# Interface substitutions in a minibinder against an AbrB family regulator

The target was an AbrB family transcriptional regulator from Desulfurococcales.

Target sequence: MLRRREVKVREVVGRKVVNKKEYRYTYYTLPLNIYIPKHVVEKYDKDYVLEINTETGEIRAFPKKLKENVPQVEATQ

Starting minibinder: GPNRIILIVEVPEDENGRLPRVRFLRVSSKDGIRRVEMRREARDGILTVTVYIYIRVPFRESMIDDLNVDLIIQ

This is the structural model for those sequences.
Amino acid sequence: MLRRREVKVREVVGRKVVNKKEYRYTYYTLPLNIYIPKHVVEKYDKDYVLEINTETGEIRAFPKKLKENVPQVEATQ
Amino acid sequence: GPNRIILIVEVPEDENGRLPRVRFLRVSSKDGIRRVEMRREARDGILTVTVYIYIRVPFRESMIDDLNVDLIIQ
Repeated sequence: MLRRREVKVREVVGRKVVNKKEYRYTYYTLPLNIYIPKHVVEKYDKDYVLEINTETGEIRAFPKKLKENVPQVEATQ
Repeated sequence: GPNRIILIVEVPEDENGRLPRVRFLRVSSKDGIRRVEMRREARDGILTVTVYIYIRVPFRESMIDDLNVDLIIQ
């Protein structure tokens, strides 16, 4: 069975001290601790989709807006 | 189900048409990991990273909550 959930990219700040100087780094992460590049968040916002096939163990993660151009007929009502 | 988990992560190119690279991958789980394999494919401006995680027991959805994947794509 294919299950779909929308997830939000989280911003995580890392710190490193080198020679008594502090450097701060910003990372963007998904569930399962997957770090994605900043440019994805800048272009596609923080909206990702996780599709989980509970029969095969496949977990597919992609930006929500990357797939929005597919025509969809809403099957409500 | 099968004794594996397949993680498929799609990451688009940047404004300059550059695709990111996988910088780090480590996988752990309380159920034990037999081995990890990774493939990368770049097509149509999208990097697809596929991680095959071979586990010691058949896949169950609850295992996703216990899976720790340190995957860095930059």

All structures and changes in binding came from computation, not experiment.

## The binder's strands and their surroundings

Round 1 combined I8V and E61L. In the binder's first strand, I8 formed backbone hydrogen bonds with target I59 and A61 and lay against R60, while E61, in the helix, touched target T54 and formed a salt bridge with R3. Predicted affinity fell. The variant could not be placed reliably on the target, and the two effects could not be separated.

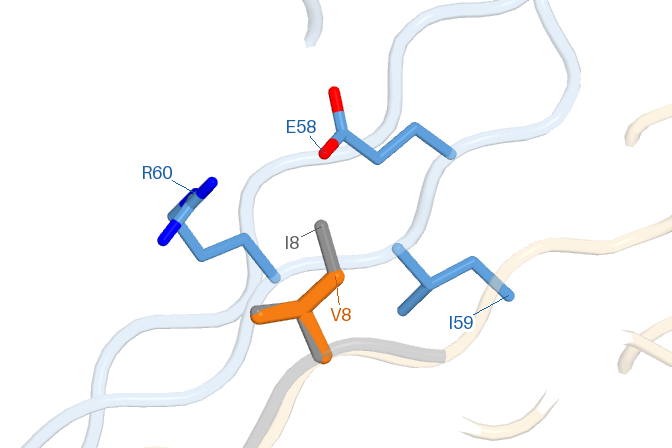
I8V beside target E58, I59 and R60, with the old side chain gray, the new one orange and target residues blue. The close-ups each come from a single predicted structure, whose polar contacts are dashed; the text follows the consensus of the predictions, so the two can differ.

Round 2 introduced D14S, L71V and I72Y. Loop residue D14 touched target H39; in the fifth strand, L71 paired with the backbone of target N33 and Y35 and contacted I34, and I72 rested on target Y35. The variant was predicted to bind worse. Its binding geometry was uncertain, leaving the cause unresolved.

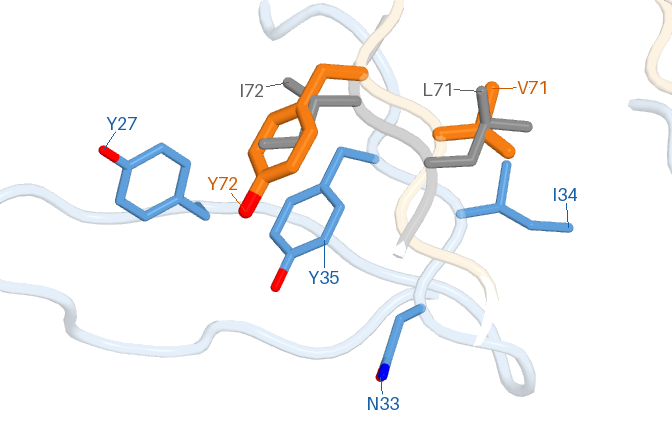
L71V and I72Y with target Y27, N33, I34 and Y35.

In round 3, I5T altered a first-strand residue that only grazed target G57 and I59. The substitution was predicted to be harmful. No dependable complex emerged, but a smaller, more polar side chain may have weakened the packing around this strand.

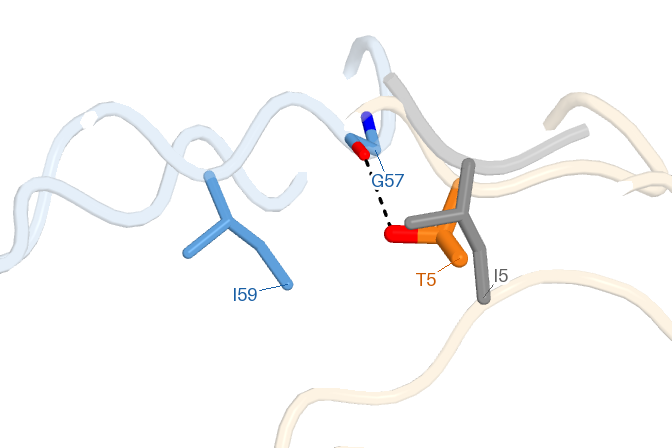
I5T near target G57 and I59.

Round 4 brought together I8Q, V11R and E13Y. I8 paired with target I59 and A61, V11 lay against target P37, and E13 brushed target H39. Predicted affinity fell sharply, and the binder's placement became unclear. Arginine may have suited the nonpolar proline contact poorly, although it was not tested alone.

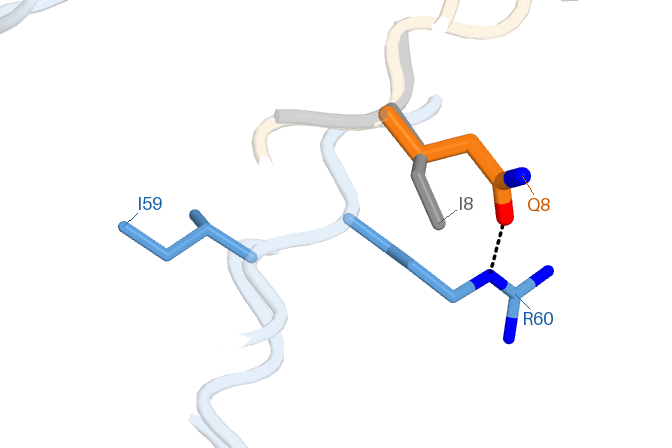
I8Q alongside target I59 and R60.

Round 5 tested I55L in the fourth strand, at a position with no persistent target contact. The result was expected to be a weaker binder. Contacts offered no explanation, and no reliable arrangement was found; losing a β-branched residue, a type that favors strands, may have affected the binder's own fold.

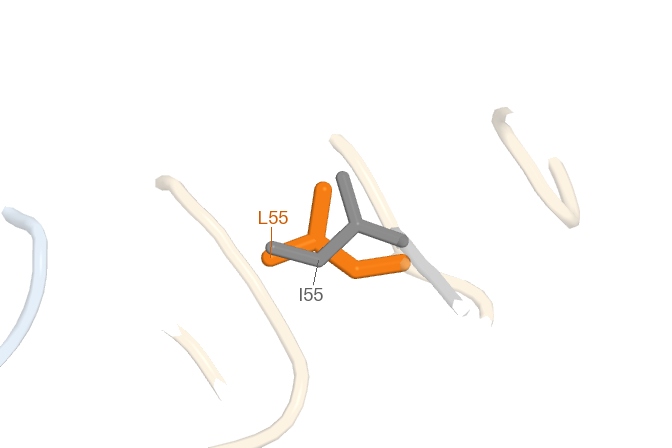
I55L, with no target residue close enough to draw.

## The helix facing target R3 and I52

Round 6 made I64Y, where isoleucine sat against target I52 and I59. Predicted affinity dropped. The new contacts could not be assigned with confidence, but tyrosine was plausibly too bulky or polar for this aliphatic patch.

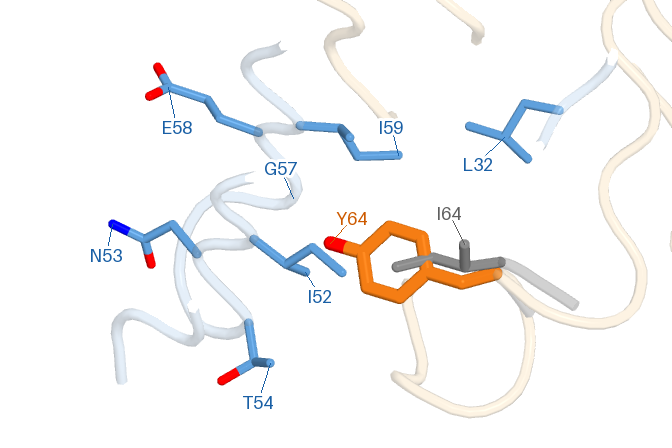
I64Y among target residues including L32, I52 and I59.

In round 7, E61M replaced the glutamate that contacted target R3 and T54. This variant was predicted to bind worse and had no well-defined position on the target. Methionine, like leucine in round 1, could not form the salt bridge to target R3, suggesting that the charge mattered. The starting design remained the current lead.

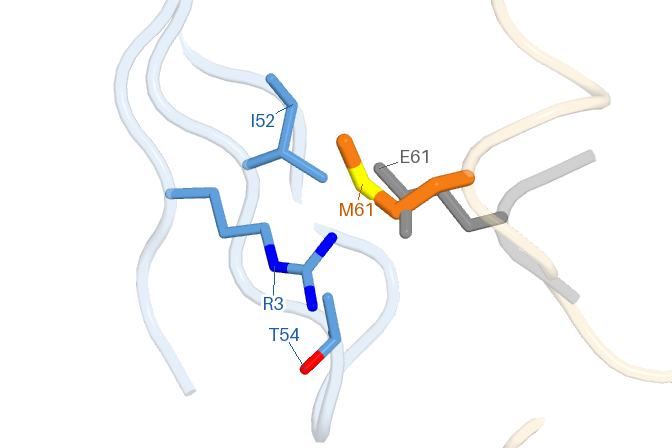
E61M with target R3, I52 and T54.

## The loops and the fifth strand

Round 8 changed three loop residues through E13L, L19V and K30R. E13 lightly touched target H39, and the other two had no steady contact with the target. Predicted affinity rose greatly, and the variant became the current lead. The new residues were no more engaged than the old, but binder F59 gained contact with target I52 and binder D65 formed a salt bridge with target R5, while binder E61 lost its packing against target R3. An indirect effect on the binder's shape seemed likely, though no single substitution could be credited.

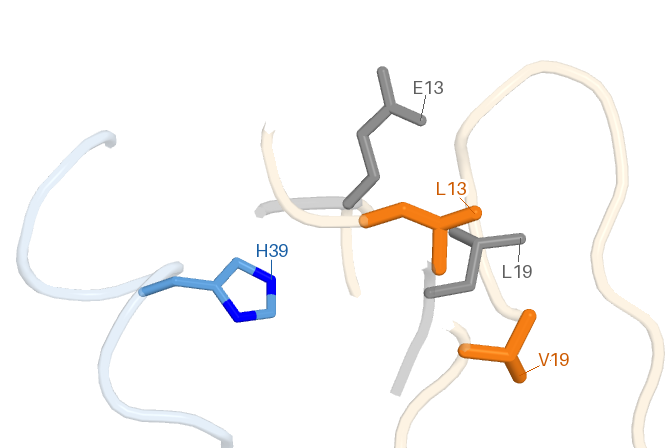
E13L and L19V, shown with target H39.

Round 9 examined L71V alone, at the leucine that paired with target N33 and Y35 and leaned on I34. It was predicted to be harmful and was not kept. Valine retained only the backbone pairing with target Y35, while binder V69 now touched target I34. Leucine's longer reach probably helped seat the strand.

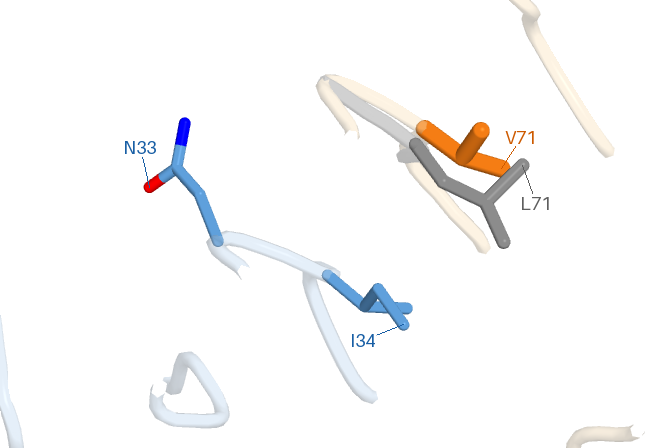
L71V next to target N33 and I34.

In round 10, V69A shortened a loop residue that both hydrogen-bonded to the backbone of target L32 and packed against it. The design was predicted to bind better and became the current lead. Alanine kept the backbone bond without the packing, and binder E10 lost a hydrogen bond to target Y48. These losses did not explain the gain; perhaps the smaller residue let the loop settle with less strain.

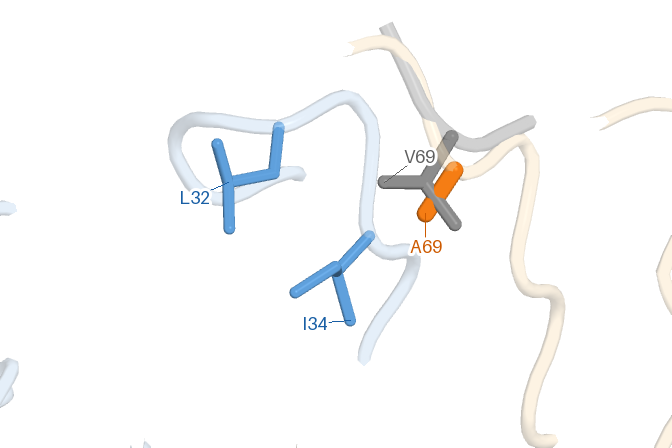
V69A beside target L32 and I34.

Round 11 paired F24G, at a second-strand position without lasting target contact, with I72V, at the residue resting on target Y35. Predicted affinity rose, and both passed into the current lead. V72 still contacted target Y35, and the bond between binder E10 and target Y48 returned. Which substitution helped was not established.

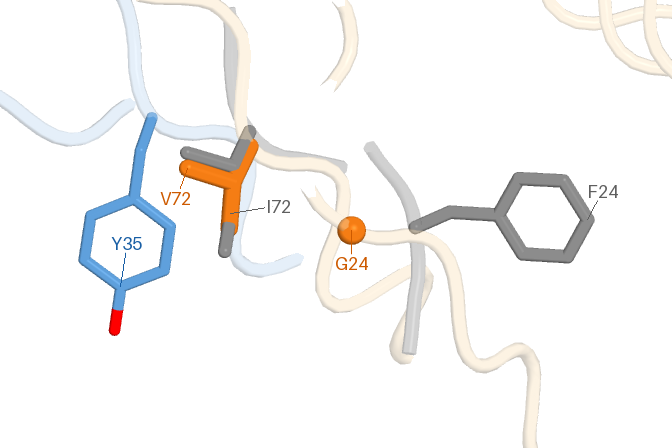
I72V and F24G, shown with target Y35.

Round 12 combined P2V, D70R and Q74D. P2 touched target T56, D70 held target N33 through backbone pairing and further hydrogen bonding, and Q74 skimmed target P37. Predicted affinity was essentially unchanged, so the current lead stood. The contacts persisted apart from that further bonding to target N33, which therefore appeared dispensable.

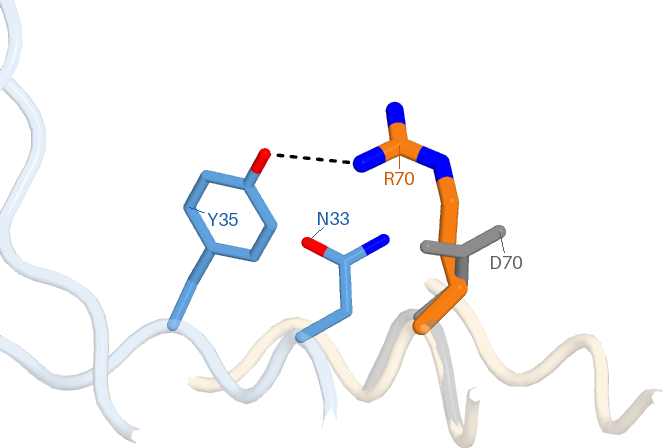
D70R near target N33 and Y35.

## The first strand and the loop beside target L32

Round 13 tested P12V. The proline, at the end of the first strand, nestled among target V40, Y44, P63 and L66 and made a backbone hydrogen bond to H39. The variant was expected to be a much weaker binder. It gave no trustworthy complex, suggesting that valine could not reproduce the ring's fit or its restraint on the backbone.

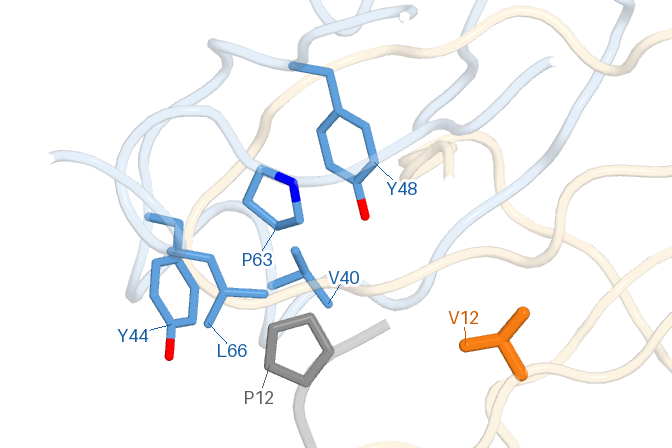
P12V laid onto the earlier design's pose, with target V40, Y44, Y48, P63 and L66.

Round 14 introduced V11I, M38V and N68D. V11 contacted target P37, N68 contacted target N33, and M38, in the third strand, had no stable target partner. Predicted affinity fell steeply. I11 additionally reached target I36, but D68 only brushed the target, and binder L7, D14 and F59 lost interactions with target L32, H39 and I52, respectively. The scattered losses suggested a shift in the overall fit.

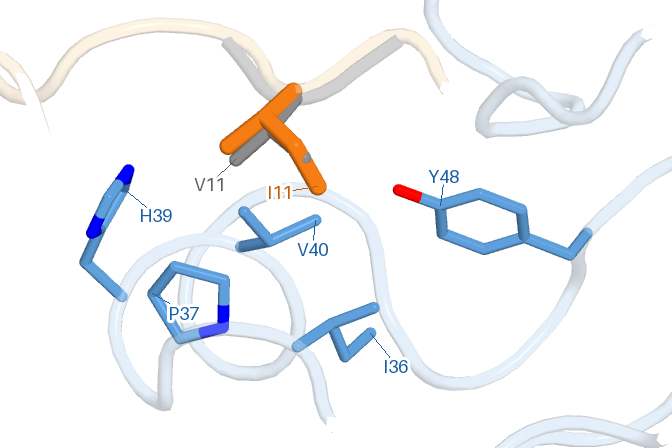
V11I amid target I36, P37, H39, V40 and Y48.

In round 15, V19L and A69V restored two starting residues. V19 had no regular target contact, whereas A69 bonded to the backbone of target L32. The variant was predicted to bind far worse. V69 touched target L32 but lost the backbone bond, and binder L7, F59 and E61 lost interactions with target L32, I52 and R5, respectively. This agreed with a preference for alanine at position 69, although V19L may have contributed.

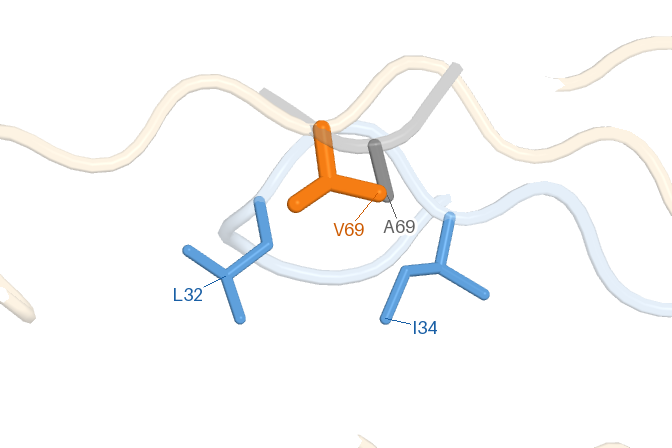
A69V with target L32 and I34.

Round 16 combined I6F, I8V and A69I. I6 and I8 paired with the target backbone at G57, I59 and A61 and lay against E58 and R60, while A69 bonded to target L32. Together the substitutions were predicted to be very harmful. With no reliable model of the complex, disturbed strand packing and crowding at position 69 both remained possible causes.

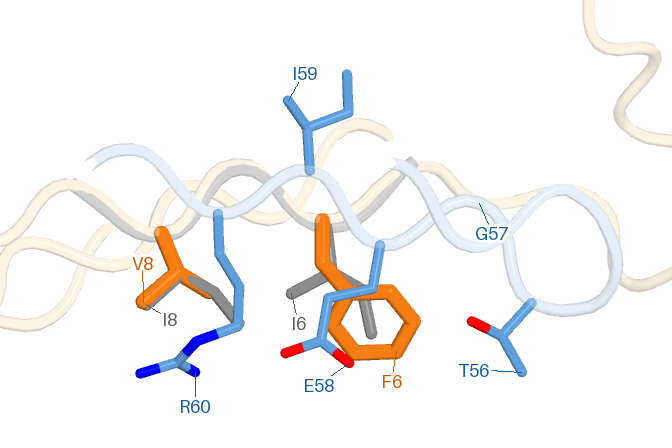
I6F and I8V along target residues T56 to R60.

Round 17 made the reversions L13E, A69V and V72I, at residues that respectively grazed target H39, bonded to target L32 and rested on target Y35. Predicted affinity fell markedly. Those contacts survived and V69 added packing against target L32, but binder L7, F59 and N68 no longer packed against target L32, I52 and N33, respectively. The first two losses echoed round 15, implicating the shared A69V without isolating it.

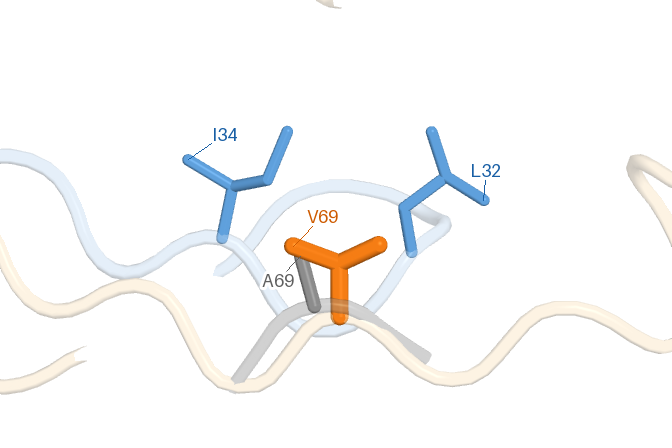
A69V and the neighboring target residues L32 and I34.

## The target Y35 contact and the binder scaffold

Round 18 coupled M63L, at a helix position lacking steady target contact, with V72I, at the residue against target Y35. The pair was predicted to be harmless but offered no gain and was not retained. I72 kept the contact, while binder L7 and E61 lost packing against target L32 and T54, respectively. Position 72 apparently accepted either branched residue.

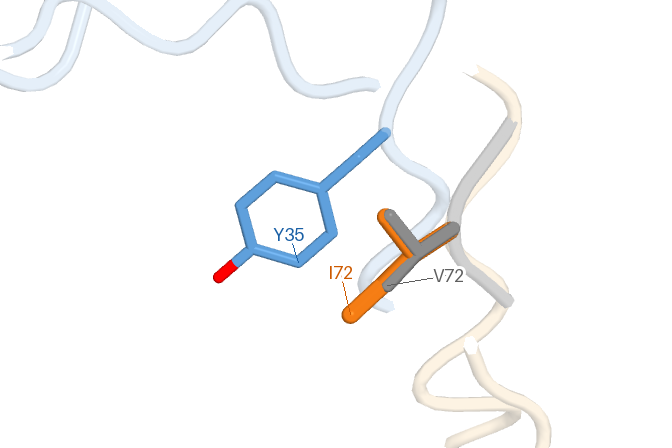
V72I beside target Y35.

Round 19 tested R30S with M63L; neither original residue consistently touched the target. Predicted binding stayed about level, and the current lead was kept. The new residues also made no steady contact, though binder E61 shifted its packing from target T54 to I52 and binder I64 reached target L32. Both positions seemed tolerant of these changes.

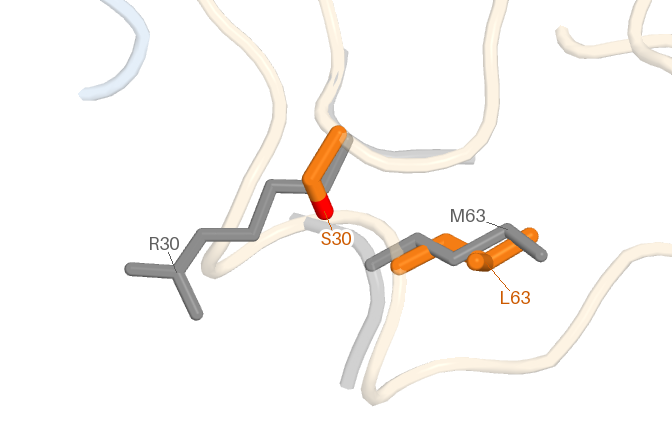
R30S and M63L, with no target residue near enough to draw.

## The interface as a whole

The best design came from round 11. It carried E13L, L19V, F24G, K30R, V69A and I72V and was expected to be a much stronger binder than the starting design.

Final minibinder: GPNRIILIVEVPLDENGRVPRVRGLRVSSRDGIRRVEMRREARDGILTVTVYIYIRVPFRESMIDDLNADLVIQ

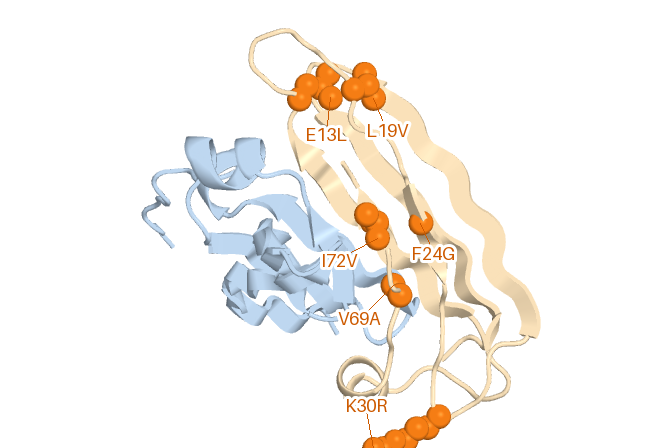
The final complex, with the target pale blue, the binder pale orange and side chains that differ from the start as orange spheres.

The predictions favored a binder that paired backbones with two target strands: binder I6, I8 and E10 along target G57 to A61, and binder A69 to I73 along target L32 to Y35. Around that framework, they favored proline at binder position 12, against target V40, Y44 and P63; leucine at 71, reaching target I34; isoleucine at 64, against target I52 and I59; and a small alanine at 69. Acidic binder residues met the target's basic ones, with E61 at target R3 and R5, D65 at target R5, and E10 at target R60 and K67, although only E61 was varied.

Single substitutions argued against removing the ring at binder position 12 or the charge at 61, shortening 71, placing tyrosine at 64, and exchanging isoleucine for threonine at 5 or leucine at 55. Positions 2, 30, 63, 70, 72 and 74 appeared more permissive in the combinations tried. The largest predicted gain came from a group of loop substitutions with almost no target contact, suggesting that the residues supporting the interface also deserved attention.